How can a small helical protein cover a greasy surface that is bordered by acidic side chains? That is the problem posed by this site on the transport protein particle 20 kDa subunit of Schizosaccharomyces pombe.

Target: MTAYAAIIGTKDNPVYELEMGPINEKLDRSLNSHLNQFIVHSSLDIVDQLQWTSNAFYMKTIDQFHEMYISAYVTPSNMRFMLLHQNQSADNIKLFFQELHELYIKTLMSPFYQPNQPIRSQAFDLKVRSIARRYL

Starting binder: ERQVIRDLREAIRKFKAGEMTAMEFSKEILRRIMEEVDDDMTAEELQEDLRLLLEALELLKEARANV

Predicted starting complex, target first:
């Protein structure tokens, strides 16, 4: 199973990243990680354009790279949830994004978290990994 | 010099010159790096690829910041 999830802040800054396997097992791990970042950033223009023409939060497939697909979910506060995946079920991806959004909202409710800053909580990370295992 | 490095540099040049869209640029970068699938890469070759990929990433970030 290969997937990469990211929460992108309003200044195109990553606030959370999760790698679930490499894009290609034969490439070095550092190269795979930077490819993930490159793919996500290259897709942000598409996400922003689609927002101008639609009020949909969930965008099933906005682009494809090799055998990987990019899905997006934009919150009302313009946080962009990005998922690079191996063509997972659209219903499962939507459920993944919805649960990630709920978890993100709970994080925003904490008085110790400053919005648009990295989420460094181990508890948050474990919960995102659990959600990913359930739906992806 | 490996052909992929020449191709990556050319894509970077074209993007800086406005001859490629961000979409075309990103797909060309990814395609060239992924063509090395199944190659055993030396540490030196890896650093060359990483340096150009990081340069490409910064160019994408700058392009978005200026819009």
């Amino acid at each position: 199973m290969t997937a990469y999830a990211a929460i992108i802040g309003t200044k195109d800054n990553p606030v959370y990243e999760l790698e679930m396997g490499p894009i290609n097992e034969k490439l070095d791990r550092s190269l795979n990680s930077h490819l993930n970042q490159f793919i996500v950033h290259s897709s942000l223009d598409i996400v922003d354009q689609l927002q101008w023409t639609s009020n949909a939060f969930y965008m099933k497939t906005i682009d494809q790279f090799h055998e990987m697909y990019i899905s997006a979910y934009v919150t009302p506060s313009n946080m962009r949830f990005m998922l690079l995946h191996q063509n997972q079920s659209a219903d499962n991806i939507k459920l993944f994004f919805q649960e990630l959004h709920e978890l993100y909202i709970k994080t925003l409710m904490s008085p110790f978290y400053q919005p648009n800053q990295p989420i460094r909580s181990q508890a948050f990370d474990l919960k995102v990994r659990s959600i990913a295992r359930r739906y992806l | 010099e490996r052909q992929v490095i020449r191709d990556l540099r050319e894509a970077i040049r074209k993007f800086k010159a406005g001859e490629m869209t961000a979409m075309e640029f990103s797909k060309e970068i990814l395609r060239r790096i992924m063509e090395e699938v199944d190659d055993d890469m030396t540490a030196e070759e890896l650093q060359e690829d990483l340096r150009l990929l990081l340069e490409a990433l910064e160019l994408l970030k700058e392009a978005r910041a200026n819009v």

The 67-residue binder lays its second and third helices against the target. Each round mutates the parent, meaning the best design so far. All structures and binding changes are computed, and none has been checked by measurement.

## Round 1

Binder K27 forms a salt bridge with target D63, while binder L50 touches target S30, L31 and H34. Is K27→I + L50→Q an upgrade or a downgrade?

Result: Probably a downgrade, as modelled. Q50 hydrogen-bonds to S30 and H34 but leaves L31, and I27 cannot keep the salt bridge. Either loss could matter.

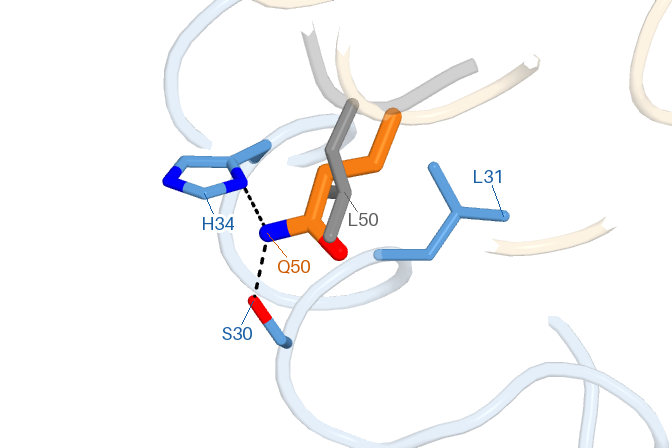
L50→Q, with the old side chain gray, the new one orange, and target S30, L31 and H34 blue. Only one of the repeated predictions is pictured each time, with dashes for its possible hydrogen bonds; only those that persist from model to model count as bonds in the text.

## Round 2

Binder M34 rests on target I23 and H66, and binder L57 on target Q37, F38 and H41. What is the call on M34→H + L57→I: keep, cut or indifferent?

Result: Cut; predicted binding is far worse. No reliable bound structure emerges, so contacts cannot apportion the blame.

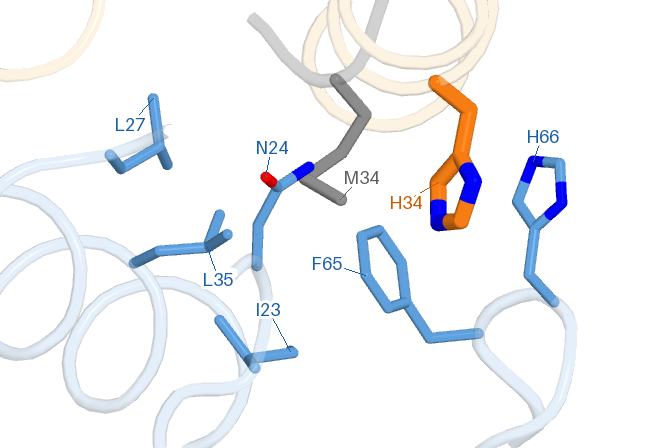
M34→H amid target I23, N24, F65 and H66.

## Round 3

Binder M23, in helix 2, leans on target I46. Does M23→R reduce binding?

Result: Yes, predicted binding falls sharply. R23 retains I46 and even gains a salt bridge with target D63, although contacts elsewhere shift, with binder I33 leaving target L35. The contacts do not readily explain so large a drop.

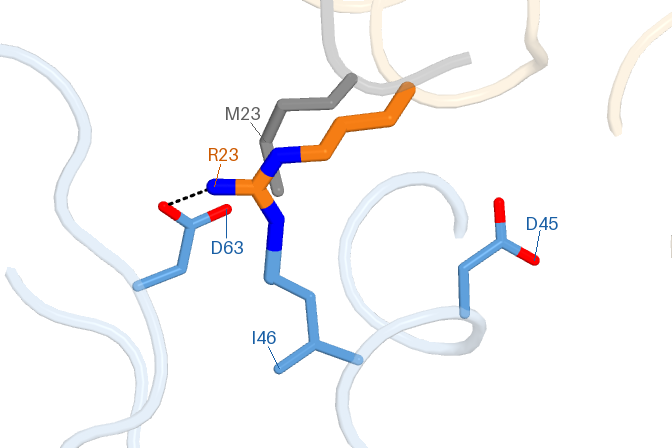
M23→R beside target D45, I46 and D63.

## Round 4

Binder R64, late in helix 3, forms salt bridges with target D12, D45 and D48 and touches L44. Is R64→G a gain-of-affinity mutation?

Result: No, computed affinity is far lower, and the binder cannot be placed with confidence. Glycine presumably forfeits the charge pairing and may also loosen the helix.

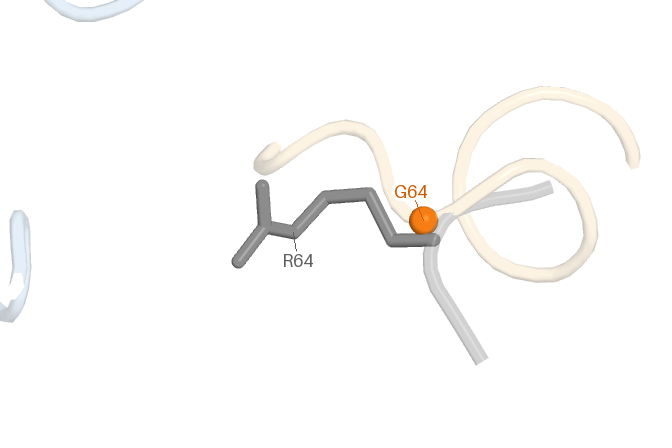
R64→G, with the old binder laid onto the new pose.

## Round 5

Binder L30, in helix 2, meets the target's hydrophobic F38, I39 and F65. Is L30→W an upgrade or a downgrade?

Result: A large predicted downgrade. W30 additionally reaches target I23, L35 and H66 but loses F38, and binder M34 comes off H66. The indole is probably too bulky for the helix to sit comfortably.

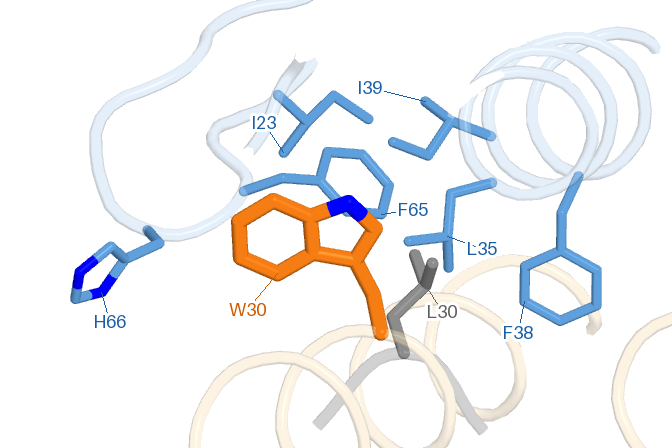
L30→W among target L35, F38, I39 and F65.

## Round 6

Binder L57, in helix 3, lies across target Q37, F38 and H41. Keep, cut or indifferent for L57→V?

Result: Cut; modelled binding worsens greatly, with no dependable pose. Valine may be too short to reach this surface. Like the isoleucine in round 2, it also branches next to the backbone, which suits helices less well.

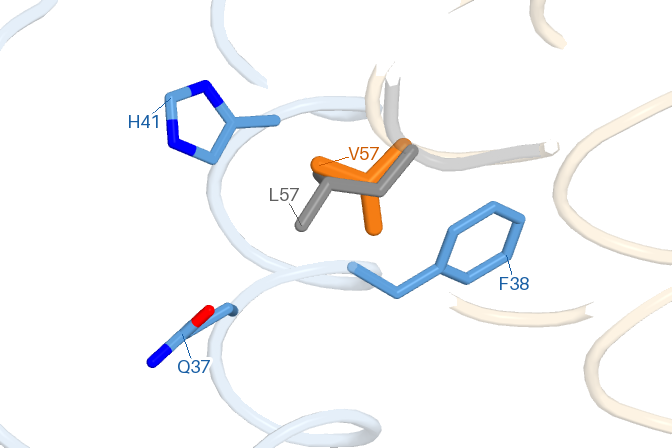
L57→V facing target Q37, F38 and H41.

## Round 7

The parent is still the starting design, whose D49 only grazes target L31 and whose L57 covers target Q37, F38 and H41. Does D49→I + L57→F reduce binding?

Result: No, predicted binding rises greatly, and both mutations enter the parent. I49 settles against L31, replacing a charge with a hydrocarbon, while F57 offers leucine's former partners a broader face. Both plausibly help, but neither is tested alone.

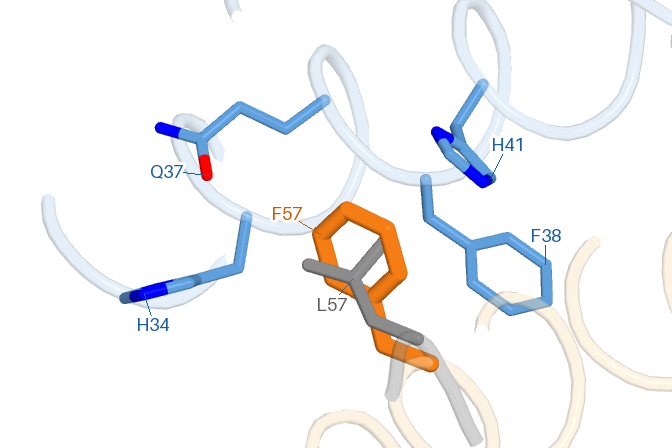
L57→F against target H34, Q37, F38 and H41.

## Round 8

Binder L60 touches target F38, and binder R64 pairs with target D12, D45 and D48. Does L60→I + R64→M gain affinity?

Result: No, expected affinity falls. I60 keeps F38 and adds target S42. M64 lies along target H41, L44 and D45 without salt bridges, the likelier cost, though the mutations are not separated.

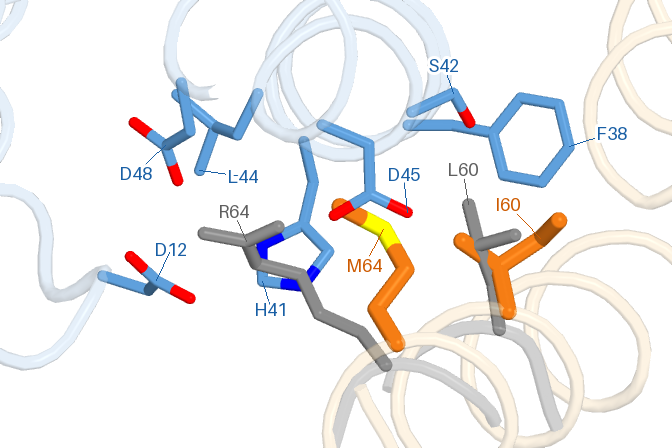
L60→I + R64→M near target D12, F38, S42, D45 and D48.

## Round 9

Binder L50, in helix 3, contacts target L31 and H34. Is L50→I an upgrade or a downgrade?

Result: Neither; the prediction is a sideways move, and L50 stays. I50 gives up H34 but holds L31. Since glutamine lost L31 in round 1, hydrophobic cover of that residue may be what counts here.

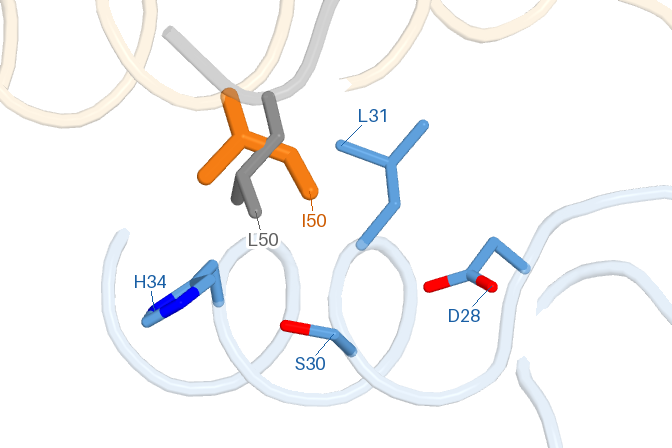
L50→I beside target D28, S30, L31 and H34.

## Round 10

Binder F57 sits on target Q37, F38 and H41. What is the call on F57→Y: keep, cut or indifferent?

Result: Indifferent; computed binding is flat, so F57 remains. Tyrosine meets the same residues, suggesting that the ring does the work and the hydroxyl adds little.

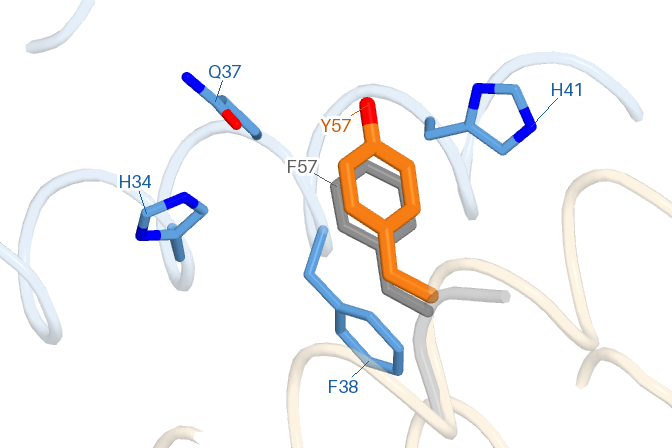
F57→Y over target H34, Q37, F38 and H41.

## Round 11

Binder L53, in helix 3, nestles among target H34, L35 and F38. Does L53→I reduce binding?

Result: Yes, a slight reduction is predicted. I53 holds only L35, and binder I49 slips off target L31. Moving the branch toward the backbone seems to cost the spread needed to reach both target rings.

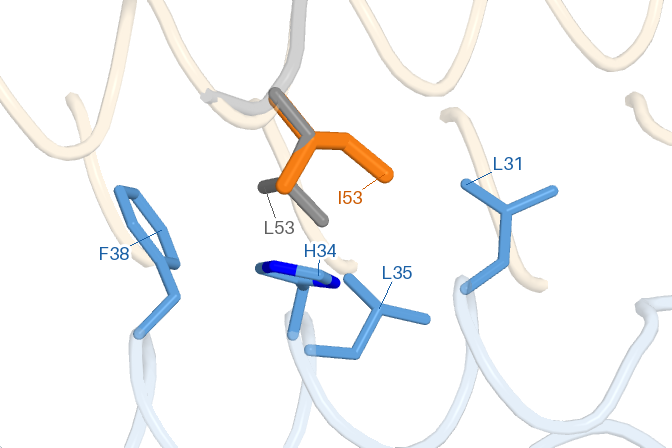
L53→I among target L31, H34, L35 and F38.

## Round 12

Binder M34 touches target I23, N24 and H66, and binder F57 covers target Q37, F38 and H41. Is M34→N + F57→L a gain-of-affinity pair?

Result: No, modelled affinity dips slightly. N34 meets target F65 and hydrogen-bonds to H66, while L57 keeps the ring's partners. The modest cost of restoring leucine hints that I49 mattered in round 7, unless N34 compensates here.

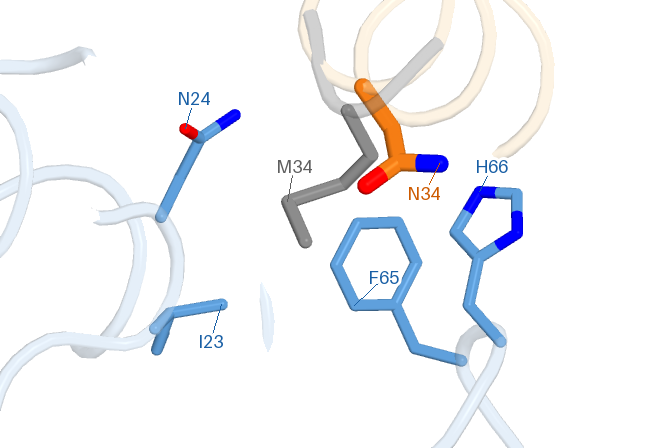
M34→N near target I23, N24, F65 and H66.

## Round 13

Binder M23 now contacts target I46 and F65. Is M23→Y an upgrade or a downgrade?

Result: A slight predicted upgrade, and Y23 joins the parent. It rests against target D63 and hydrogen-bonds to it, while binder K27 gains a hydrogen bond to the target's Q64 backbone. Arginine also reached D63, so a neutral polar ring may fit here better than a flexible cation.

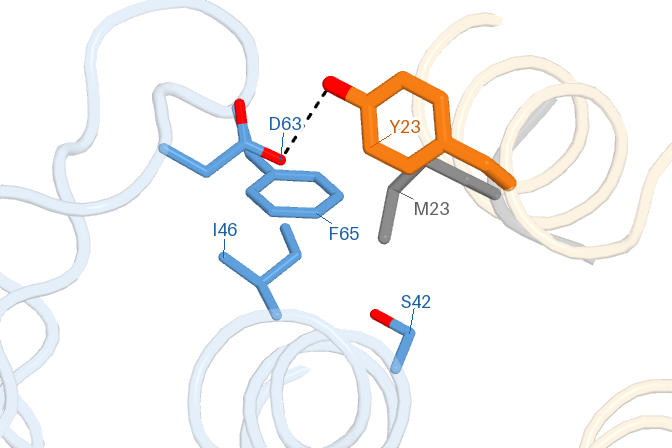
M23→Y beside target S42, I46, D63 and F65.

## Round 14

Binder R64 engages target D12, D45 and D48 and touches L44, close to the target's positively charged R80. Keep, cut or indifferent for R64→K?

Result: Cut; predicted binding worsens. K64 preserves the salt bridges but loses L44. Charge alone appears insufficient, and arginine's broad guanidinium group may pack and hydrogen-bond better.

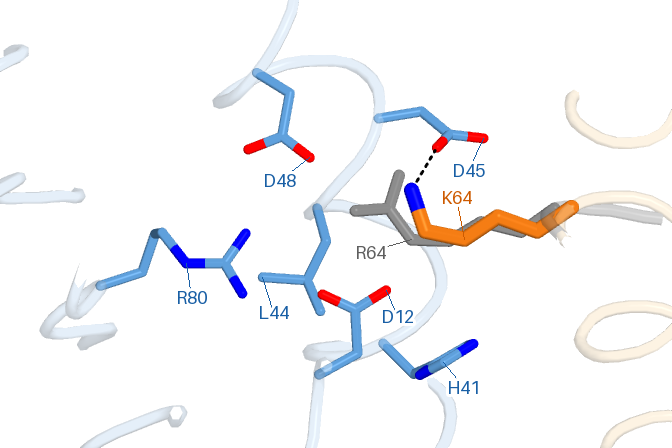
R64→K amid target D12, L44, D45, D48 and R80.

## Round 15

In the parent, binder L30 touches target L35, I39 and F65. Does L30→V reduce binding?

Result: No, computed binding increases slightly, and V30 is carried forward. It trades L35 for target F38, and binder L60 picks up target S42. A smaller side chain may let the helices seat more snugly, consistent with tryptophan's poor showing.

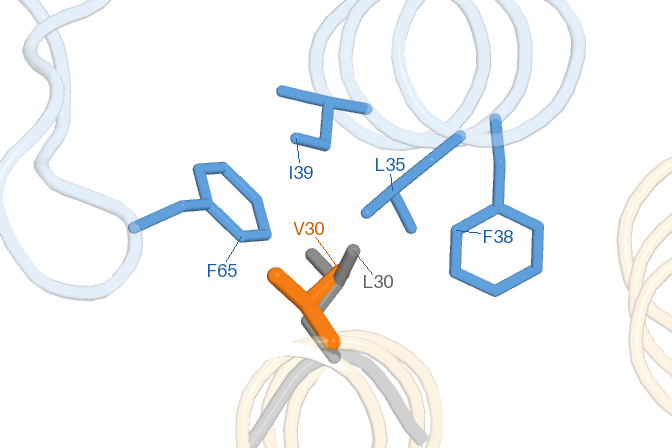
L30→V among target L35, F38, I39 and F65.

## Round 16

Binder Y23 touches target I46 and hydrogen-bonds to D63, while binder F57 lies on target Q37, F38 and H41. Does Y23→H + F57→H gain affinity?

Result: No, predicted affinity is about unchanged, and the parent stands. H23 keeps the hydrogen bond but not the packing, and H57 keeps the same partners. Histidine may serve in both places, although opposing effects could cancel.

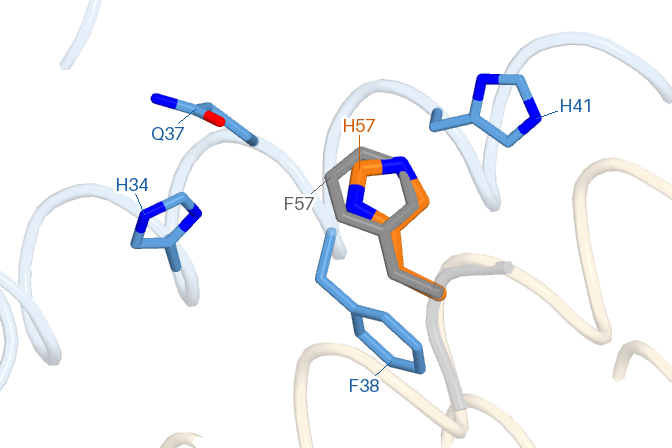
F57→H against target H34, Q37, F38 and H41.

## What the target wants

The best design carries M23→Y + L30→V + D49→I + L57→F. It is predicted to bind far better than the start, with a confidently modelled interface.

Final binder: ERQVIRDLREAIRKFKAGEMTAYEFSKEIVRRIMEEVDDDMTAEELQEILRLLLEAFELLKEARANV

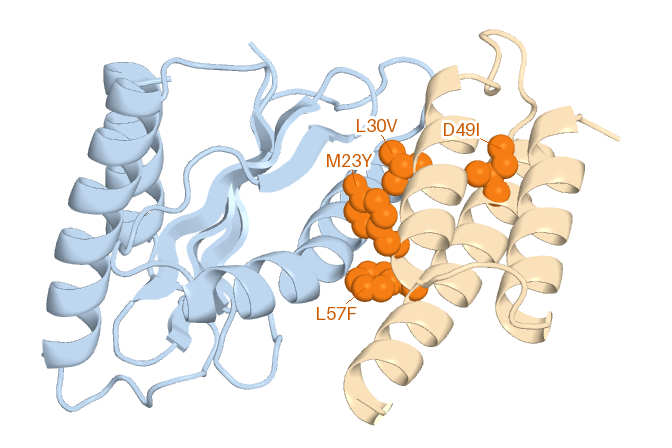
The final complex, with the target pale blue, the binder pale orange and the side chains that differ from the start as orange spheres.

The predictions favor a hydrophobic binder face over target L31, L35, F38 and I39, with shape chosen position by position. On the binder, that means compact valine at 30, leucine at 53, and leucine or isoleucine at 50. Isoleucine at 49 together with phenylalanine at 57 gives the largest predicted gain, and tyrosine, or possibly histidine, serves about as well at 57.

At the acidic borders, they favor binder arginine at 64 for target D12, D45 and D48, and a neutral hydrogen-bonding ring at binder position 23 for target D63. Binder K27 and M34 seem worth retaining, though each changes only alongside another mutation.

They disfavor tryptophan at 30, arginine at 23, valine and perhaps isoleucine at 57, and every replacement tried at 64, even lysine with its charge intact.